Engineer: A phenylalanine sits amid glycine-rich strands and loops at this site on the DUF5348 domain-containing protein from Ktedonobacterales. The binder is a nanobody, numbered sequentially along its chain rather than by an antibody scheme.

The target sequence is MRKRVREGILIRDENKRYCLHELGVPLERALTFTSGYSAEIWLNREWIAGCIEGDGQDYWFFVEGGRRFLLPEHMKARYTELH

The starting nanobody is QVQLQESGGGLVQAGGSLRLSCAASGSTDGIVRQGWYRQAPGKLRELVAAIFNNGGIFYADSVKGRFTISRDNAKNTVYLQMNSLKAEDTAVYYCNAMFRVGRFFERYWGQGTQVTVSS

Here is the predicted structure of the unmutated complex.
């Protein structure tokens, strides 16, 4: 088992879903986030850990303790995969 | 590490009620959030309700006032009471448990239980 970190920019696709646009990766192959993905967002000069959650209307970023905010567009983000 | 078993799904008439249960077994210490998700055919999985270890609760706007999430810590079981069911609630419902691992979260899923709401 090993970890792979994917880093990129959050963008919205044609269906208003959030994708991770990595450097050198074609947009059609970008990772599309669905509810329950654990991710980090670069905010205020630090990586903030949380979960991306879609509720059928909006996408949210939930941080520890239940606080949440609307998932921002064009924000730097990263996702850790386990292989 | 943790196993999740959903139960309580089925066929119900619109306006009816169902109660889903999610029993957790195995290594349950360290769960920081438990919740229910649903996925309808052709749609992405979406968060329905969540309960956090500090007692905080989240509901999607589409289910507020109709669904209630609760937890029985002695039984390691989370419930979803679904009232006033509508056709748009038809989906496979998944239980989820979340652990903190360092700066990251790990997620564990049940196999899902079908809820079908007929008119």
């Amino acid at each position: 088992m090993r970890k792979r970190v994917r880093e990129g920019i959050l963008i919205r696709d044609e269906n208003k879903r959030y994708c991770l646009h990595e450097l050198g990766v074609p947009l059609e192959r970008a990772l599309t986030f669905t509810s329950g993905y654990s991710a980090e967002i670069w905010l205020n000069r630090e990586w903030i850990a949380g979960c991306i959650e879609g509720d059928g209307q909006d996408y949210w970023f939930f941080v520890e303790g239940g606080r949440r905010f609307l998932l921002p567009e064009h924000m730097k983000a990263r996702y850790t995969e386990l292989h | 590490q943790v196993q999740l078993q959903e139960s309580g799904g089925g066929l119900v008439q619109a306006g009816g009620s169902l109660r889903l249960s999610c029993a957790a077994s195995g290594s349950t210490d360290g769960i920081v959030r438990q919740g229910w998700y649903r996925q309808a055919p052709g749609k992405l999985r979406e968060l329905v309700a969540a309960i956090f270890n500090n007692g905080g609760i989240f509901y999607a706007d589409s289910v507020k006032g109709r669904f209630t999430i609760s937890r029985d810590n002695a039984k390691n079981t989370v419930y979803l009471q679904m009232n006033s069911l509508k056709a748009e609630d038809t989906a496979v419902y998944y239980c989820n448990a979340m652990f903190r691992v360092g700066r990251f979260f790990e997620r564990y899923w049940g196999q899902g239980t079908q809820v079908t709401v007929s008119s």

Analyst: That residue is target Phe62, covered by the binder's Leu47, Phe52 and Phe58. All structures here are predicted, and every verdict on binding is computed from them rather than measured. Each variant edits the template, the best nanobody so far.

Engineer: What do Arg100Phe and Phe105Lys do together in CDR3?

Analyst: Arg100 forms a salt bridge with target Glu64, while Phe105 lies against target Gly50 and Cys51 and hydrogen-bonds through its backbone to Ser38. The variant is predicted to bind far more weakly. It has no reliable pose, and either the lost charge pair or the lost ring could be responsible.

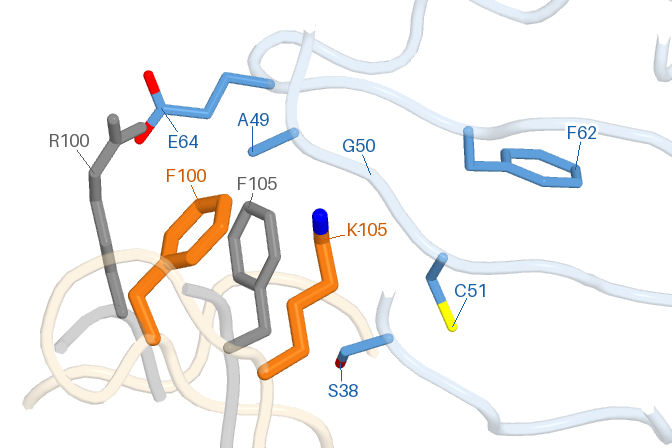
Arg100Phe and Phe105Lys, old side chains in gray and new in orange, with target Gly50, Cys51 and Glu64 in blue. Only one of the repeated predictions is pictured each time, with dashes for its possible hydrogen bonds; the description keeps to bonds found in a majority of the models.

Engineer: And Phe105Val alone?

Analyst: This replaces the ring over target Gly50 and Cys51, and comes out far behind in the prediction. No dependable pose emerges. Valine is hydrophobic, but probably too short and branched to cover that flat patch.

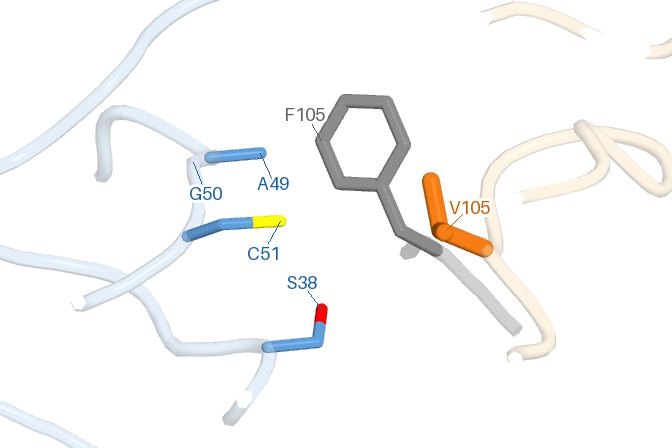
Phe105Val laid onto the template's pose, near target Ser38, Gly50 and Cys51.

Engineer: What about Phe105Asn?

Analyst: Trading the same ring for a small amide is predicted to impair binding. The placement is uncertain, though lost nonpolar contact is a plausible cause.

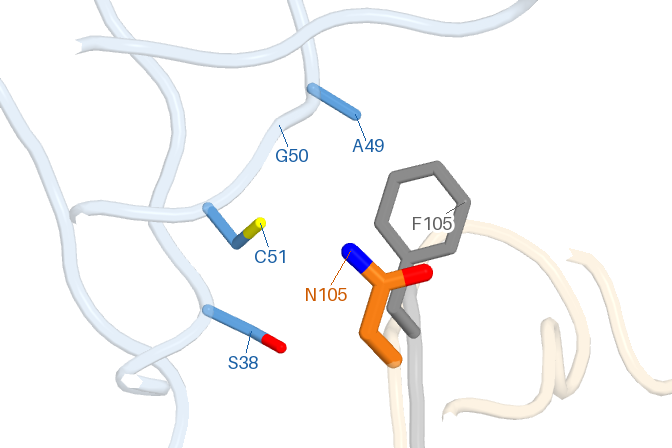
Phe105Asn beside target Ser38, Ala49, Gly50 and Cys51.

Engineer: How does Gly56Thr fare in CDR2?

Analyst: The binder's Gly56 has no consistent contact with the target. The variant is predicted to bind more tightly and becomes the template. Threonine only grazes target Gly65 and Gly66, so it may also help by stiffening its own loop.

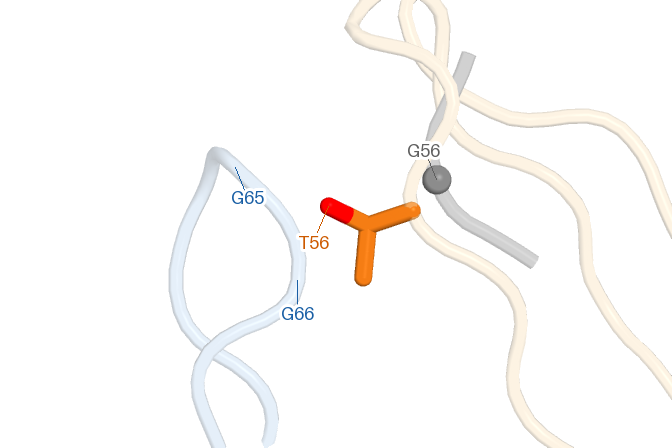
Gly56Thr with target Gly65 and Gly66.

Engineer: What happens with Phe52Leu, also in CDR2?

Analyst: Phe52 rests against target Phe62, Gly65 and Gly66. Leucine makes a much poorer predicted binder, with no trustworthy pose. Glycines leave backbone exposed, which a broad ring probably covers better than a branched chain.

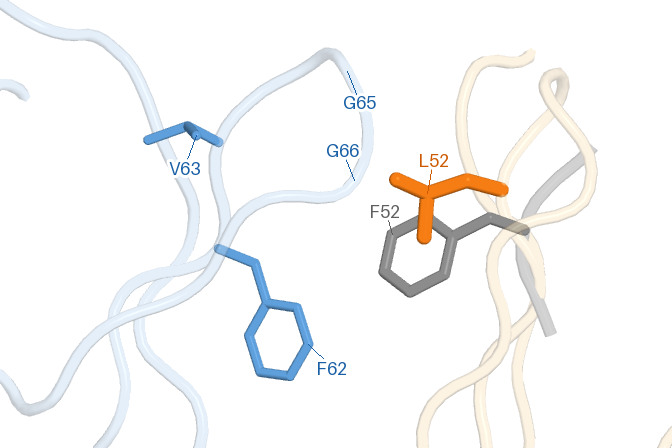
Phe52Leu near target Phe62, Gly65 and Gly66.

Engineer: And Arg107His in CDR3?

Analyst: Arg107 touches target Gly36 and hydrogen-bonds to its backbone. Histidine comes out ahead in the prediction and is carried forward. It makes the same contacts, so they do not explain the gain, although a less flexible side chain may cost less to hold in place.

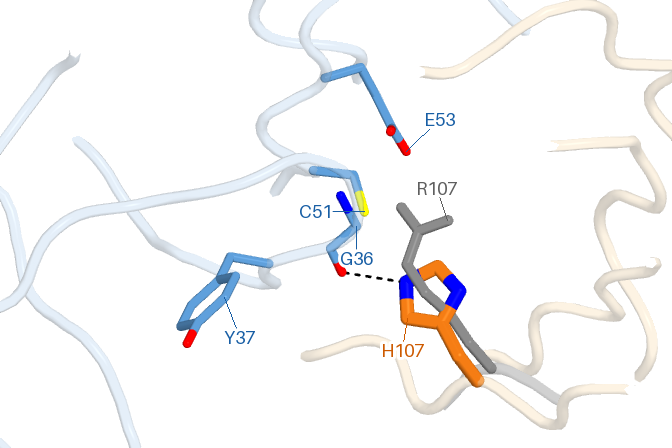
Arg107His with target Gly36, Tyr37 and Glu53.

Engineer: What does Phe105Gln do?

Analyst: In this template, Phe105 meets target Gly50 and Glu64, with its backbone bonded to Ser38. The variant is predicted to bind more weakly. Glutamine keeps that bond and adds another to Ser38, but loses the ring's packing. Elsewhere, binder Phe104 gains contact with target Glu40, and binder Phe52 loses target Gly65. An extra hydrogen bond apparently cannot replace the aromatic face.

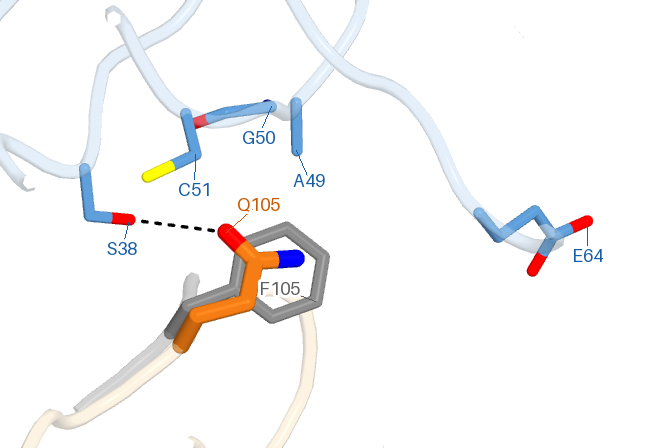
Phe105Gln among target Ser38, Gly50 and Glu64.

Engineer: How about Phe58Glu in CDR2?

Analyst: Phe58 leans on target Phe62 and Arg68. The edit is predicted to impair binding severely, and leaves the pose unresolved. Glutamate might seem a partner for Arg68, but it probably sacrifices ring packing while bringing negative charge near target Asp55.

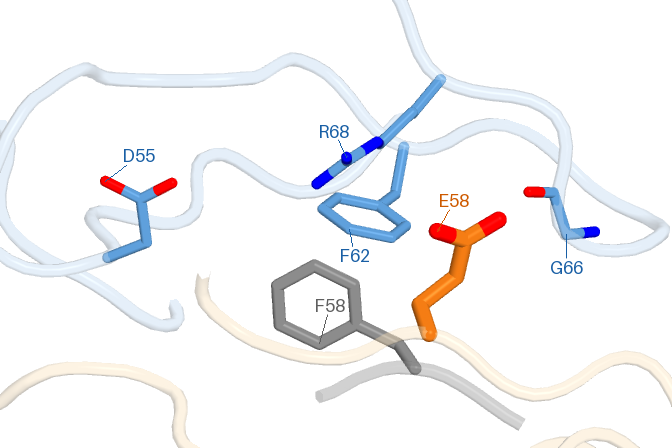
Phe58Glu with target Asp55, Phe62 and Arg68.

Engineer: And Asn54Ser in that loop?

Analyst: Asn54 hydrogen-bonds to the backbone of target Gly65. Serine comes out behind in the prediction. It keeps the bond and also sits against Gly65, so the contacts offer no clear explanation.

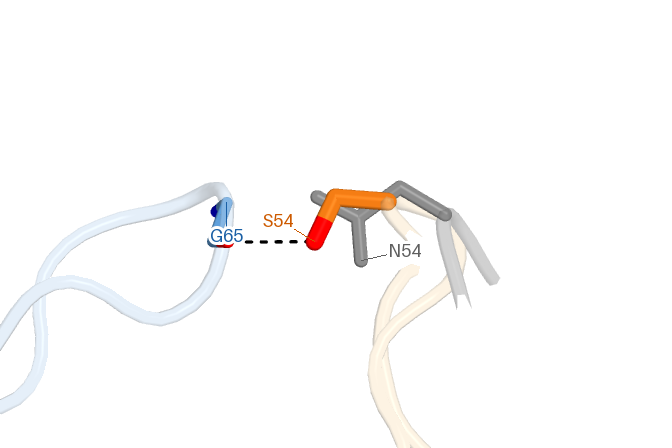
Asn54Ser beside target Gly65.

Engineer: What comes of Phe52Tyr?

Analyst: This adds a hydroxyl to the ring that covers target Phe62, Gly65 and Gly66. The variant is a poorer predicted binder. Tyrosine retains both glycines but loses Phe62, perhaps because accommodating the polar hydroxyl shifts the ring.

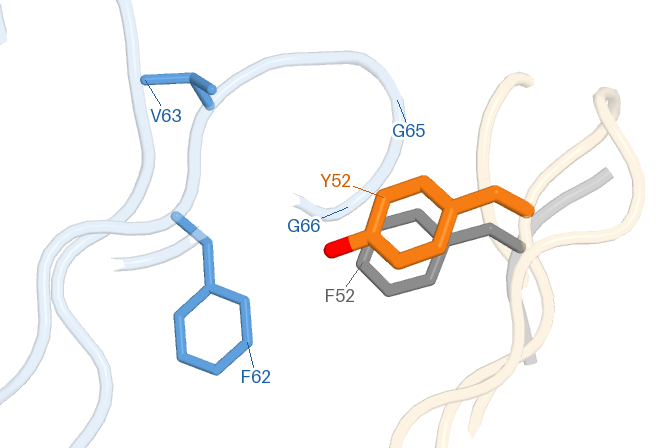
Phe52Tyr with target Phe62, Gly65 and Gly66.

Engineer: What about Asn54Phe?

Analyst: Without the amide that bonds to target Gly65, the nanobody is predicted to bind far more weakly. There is no credible pose to inspect, but a phenyl ring cannot supply that hydrogen bond and may crowd the target's turn.

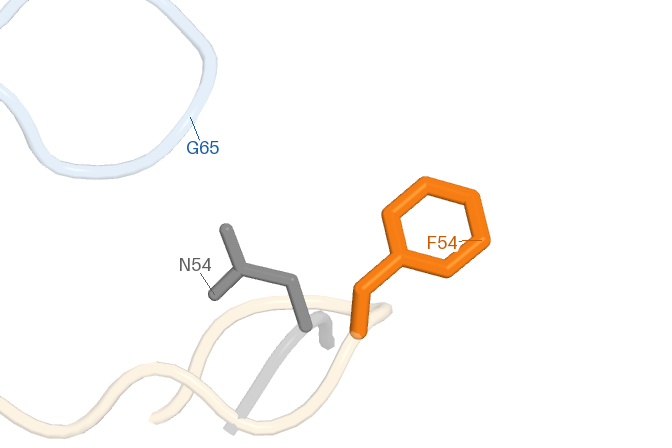
Asn54Phe near target Gly65.

Engineer: And Phe52Trp?

Analyst: The template still has Phe52 against target Phe62, Gly65 and Gly66. Tryptophan is predicted to improve binding and is kept. It touches the same residues, although binder Glu46 loses its hydrogen bond to the backbone of target Gly56. Taken with leucine and tyrosine, this suggests the patch suits a wide aromatic face that still reaches Phe62.

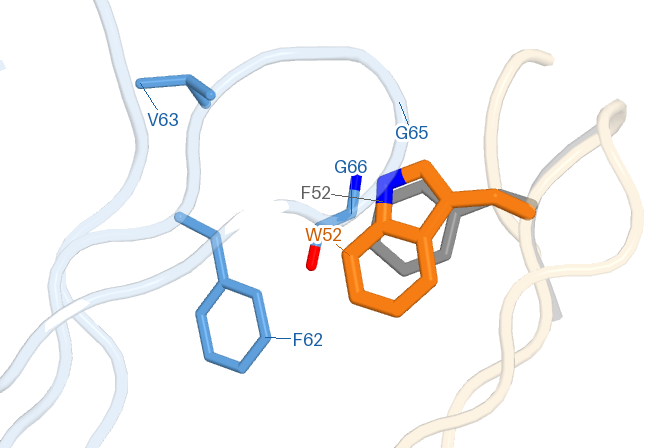
Phe52Trp beside target Phe62, Gly65 and Gly66.

Engineer: How does Arg33Phe in CDR1 do alongside Asn54Asp?

Analyst: Arg33 forms a salt bridge with target Glu53, and Asn54 touches and bonds to target Gly65. The pair falls far behind in the prediction, without a settled pose. Phenylalanine cannot pair with a charge, and aspartate lacks the amide's hydrogen-bond donor. Either could matter.

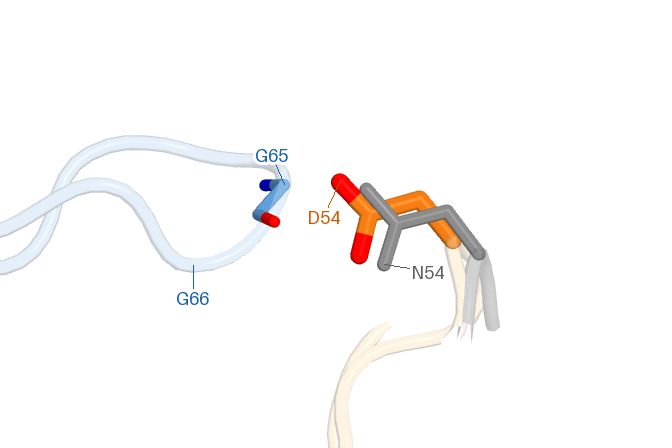
Asn54Asp laid onto the template's pose, with target Gly65 and Gly66.

Engineer: What does His107Glu do?

Analyst: His107 lies against target Gly36 and bonds to its backbone. Glutamate gives a much poorer predicted binder whose placement is uncertain. Arginine and histidine can both donate a hydrogen bond, whereas glutamate normally cannot, and nearby target Glu53 may repel it.

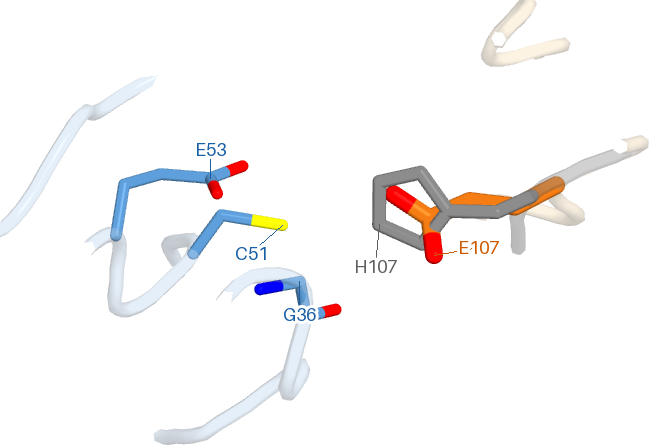
His107Glu laid onto the template's pose, near target Gly36, Cys51 and Glu53.

Engineer: And Phe58Trp with Glu106Ile?

Analyst: Phe58 now contacts target Asp55, Trp60, Phe62 and Arg68, while Glu106 in CDR3 has no regular partner. The variant is predicted to bind more tightly, and both edits enter the template. Trp58 keeps those contacts except Trp60, and Ile106 also lacks a steady partner.

Elsewhere, binder Glu46 regains its bond to target Gly56, and binder Met98 and Phe105 pick up target Cys51 and Ala49, respectively. Binder Thr56 and Ala60 lose touch with target Gly66 and Asp55, and binder Asp61 is no longer close to the like charge of target Asp58. The interface may be settling into a better fit, but neither edit can take sole credit.

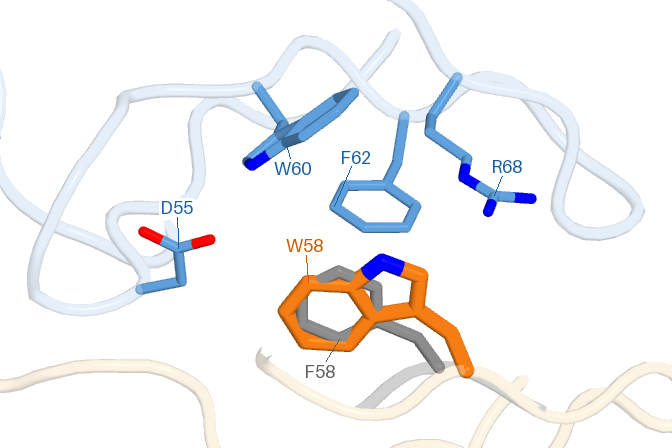
Phe58Trp among target Asp55, Trp60, Phe62 and Arg68.

Engineer: What about Trp58Phe together with Arg103Lys?

Analyst: Trp58 covers target Asp55, Phe62 and Arg68. Arg103 in CDR3 forms a salt bridge with target Glu40 and bonds to the backbone of target Trp47, close to the target's positive Arg78. These edits are predicted to impair binding. Lysine keeps the salt bridge and remains near Arg78, but loses the backbone bond. Phe58 regains target Trp60, and most of the preceding shifts reverse, including the packing gained on target Cys51 and Ala49. The two edits' effects cannot be separated.

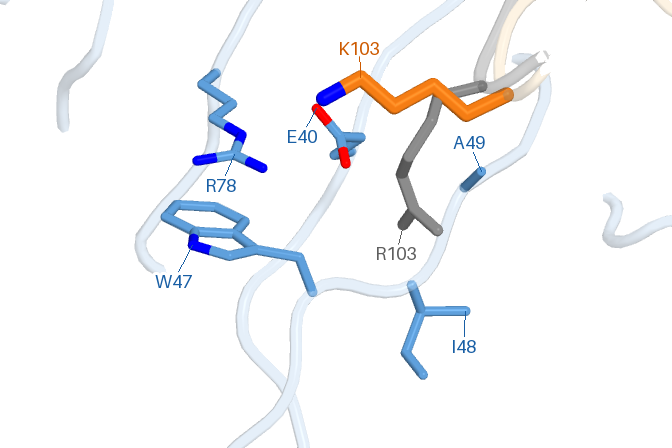
Arg103Lys with target Glu40, Trp47 and Arg78.

Engineer: How do Arg100Lys and Phe105Asn fare?

Analyst: Arg100 pairs with target Glu64. Phe105 spans target Ala49, Gly50, Cys51 and Glu64, with its backbone bonded to Ser38. The variant comes out behind in the prediction. Lysine preserves the salt bridge, while asparagine keeps the Ser38 bond and adds one to the Gly50 backbone. The ring's packing disappears, and binder Asn54 no longer nestles against target Gly65. Since Phe105Asn alone also trails its template, the missing ring is a likely contributor.

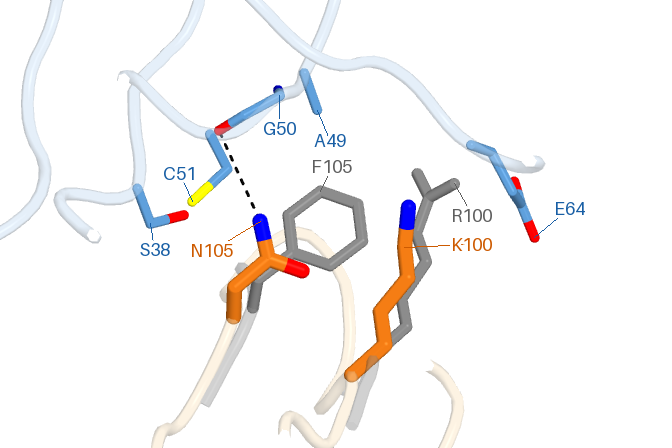
Arg100Lys and Phe105Asn near target Ser38, Gly50 and Glu64.

Engineer: And Asn53Ser in CDR2?

Analyst: Asn53 makes no lasting contact with the target. Predicted binding is essentially unchanged, and the template keeps asparagine. Serine finds no partner either, which probably explains the tolerance.

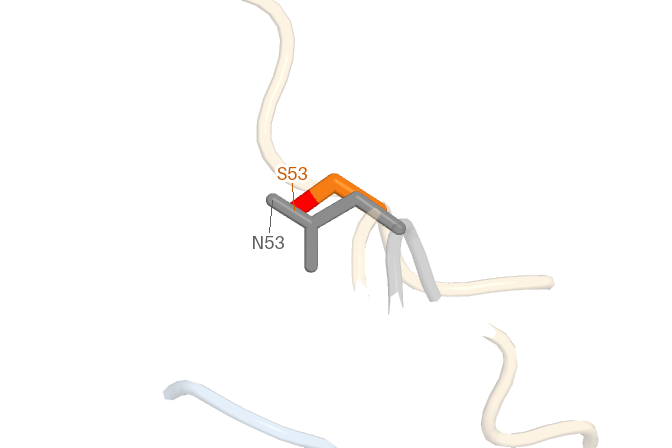
Asn53Ser, with no target residue close enough to draw.

Engineer: Which design is best overall?

Analyst: The one carrying Phe52Trp, Gly56Thr, Phe58Trp, Glu106Ile and Arg107His. It is predicted to bind far more tightly than the start, with a confidently modelled interface in which Thr56 hydrogen-bonds to the backbone of target Gly65.

Its sequence is QVQLQESGGGLVQAGGSLRLSCAASGSTDGIVRQGWYRQAPGKLRELVAAIWNNGTIWYADSVKGRFTISRDNAKNTVYLQMNSLKAEDTAVYYCNAMFRVGRFFIHYWGQGTQVTVSS

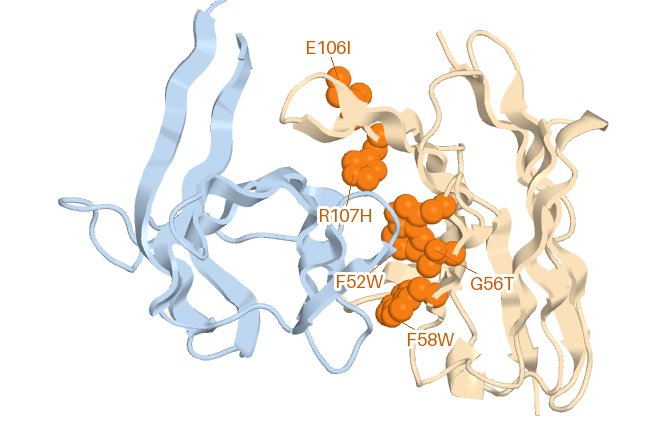
The whole final complex, target in pale blue and binder in pale orange, with side chains that differ from the start as orange spheres.

Engineer: What does this target want from a binder?

Analyst: The predictions favor broad aromatic faces: tryptophan at binder position 52 over target Phe62, Gly65 and Gly66, phenylalanine at 105 over target Gly50 and Cys51, and a ring at 58 against target Phe62 and Arg68. They also favor compact hydrogen-bond donors facing exposed backbone, with binder Asn54 and Thr56 at target Gly65, and binder His107 at target Gly36.

Binder Arg33, Arg100 and Arg103 pair with target Glu53, Glu64 and Glu40, though no variant isolates their value. The unedited framework residues Tyr37 and Leu44 through Leu47 add contacts around target Arg17, Ser35 and Glu53 through Gly56.

The predictions argue against glutamate at binder positions 58 and 107, leucine or tyrosine at 52, serine or phenylalanine at 54, and giving up the ring at 105, even for an extra hydrogen bond.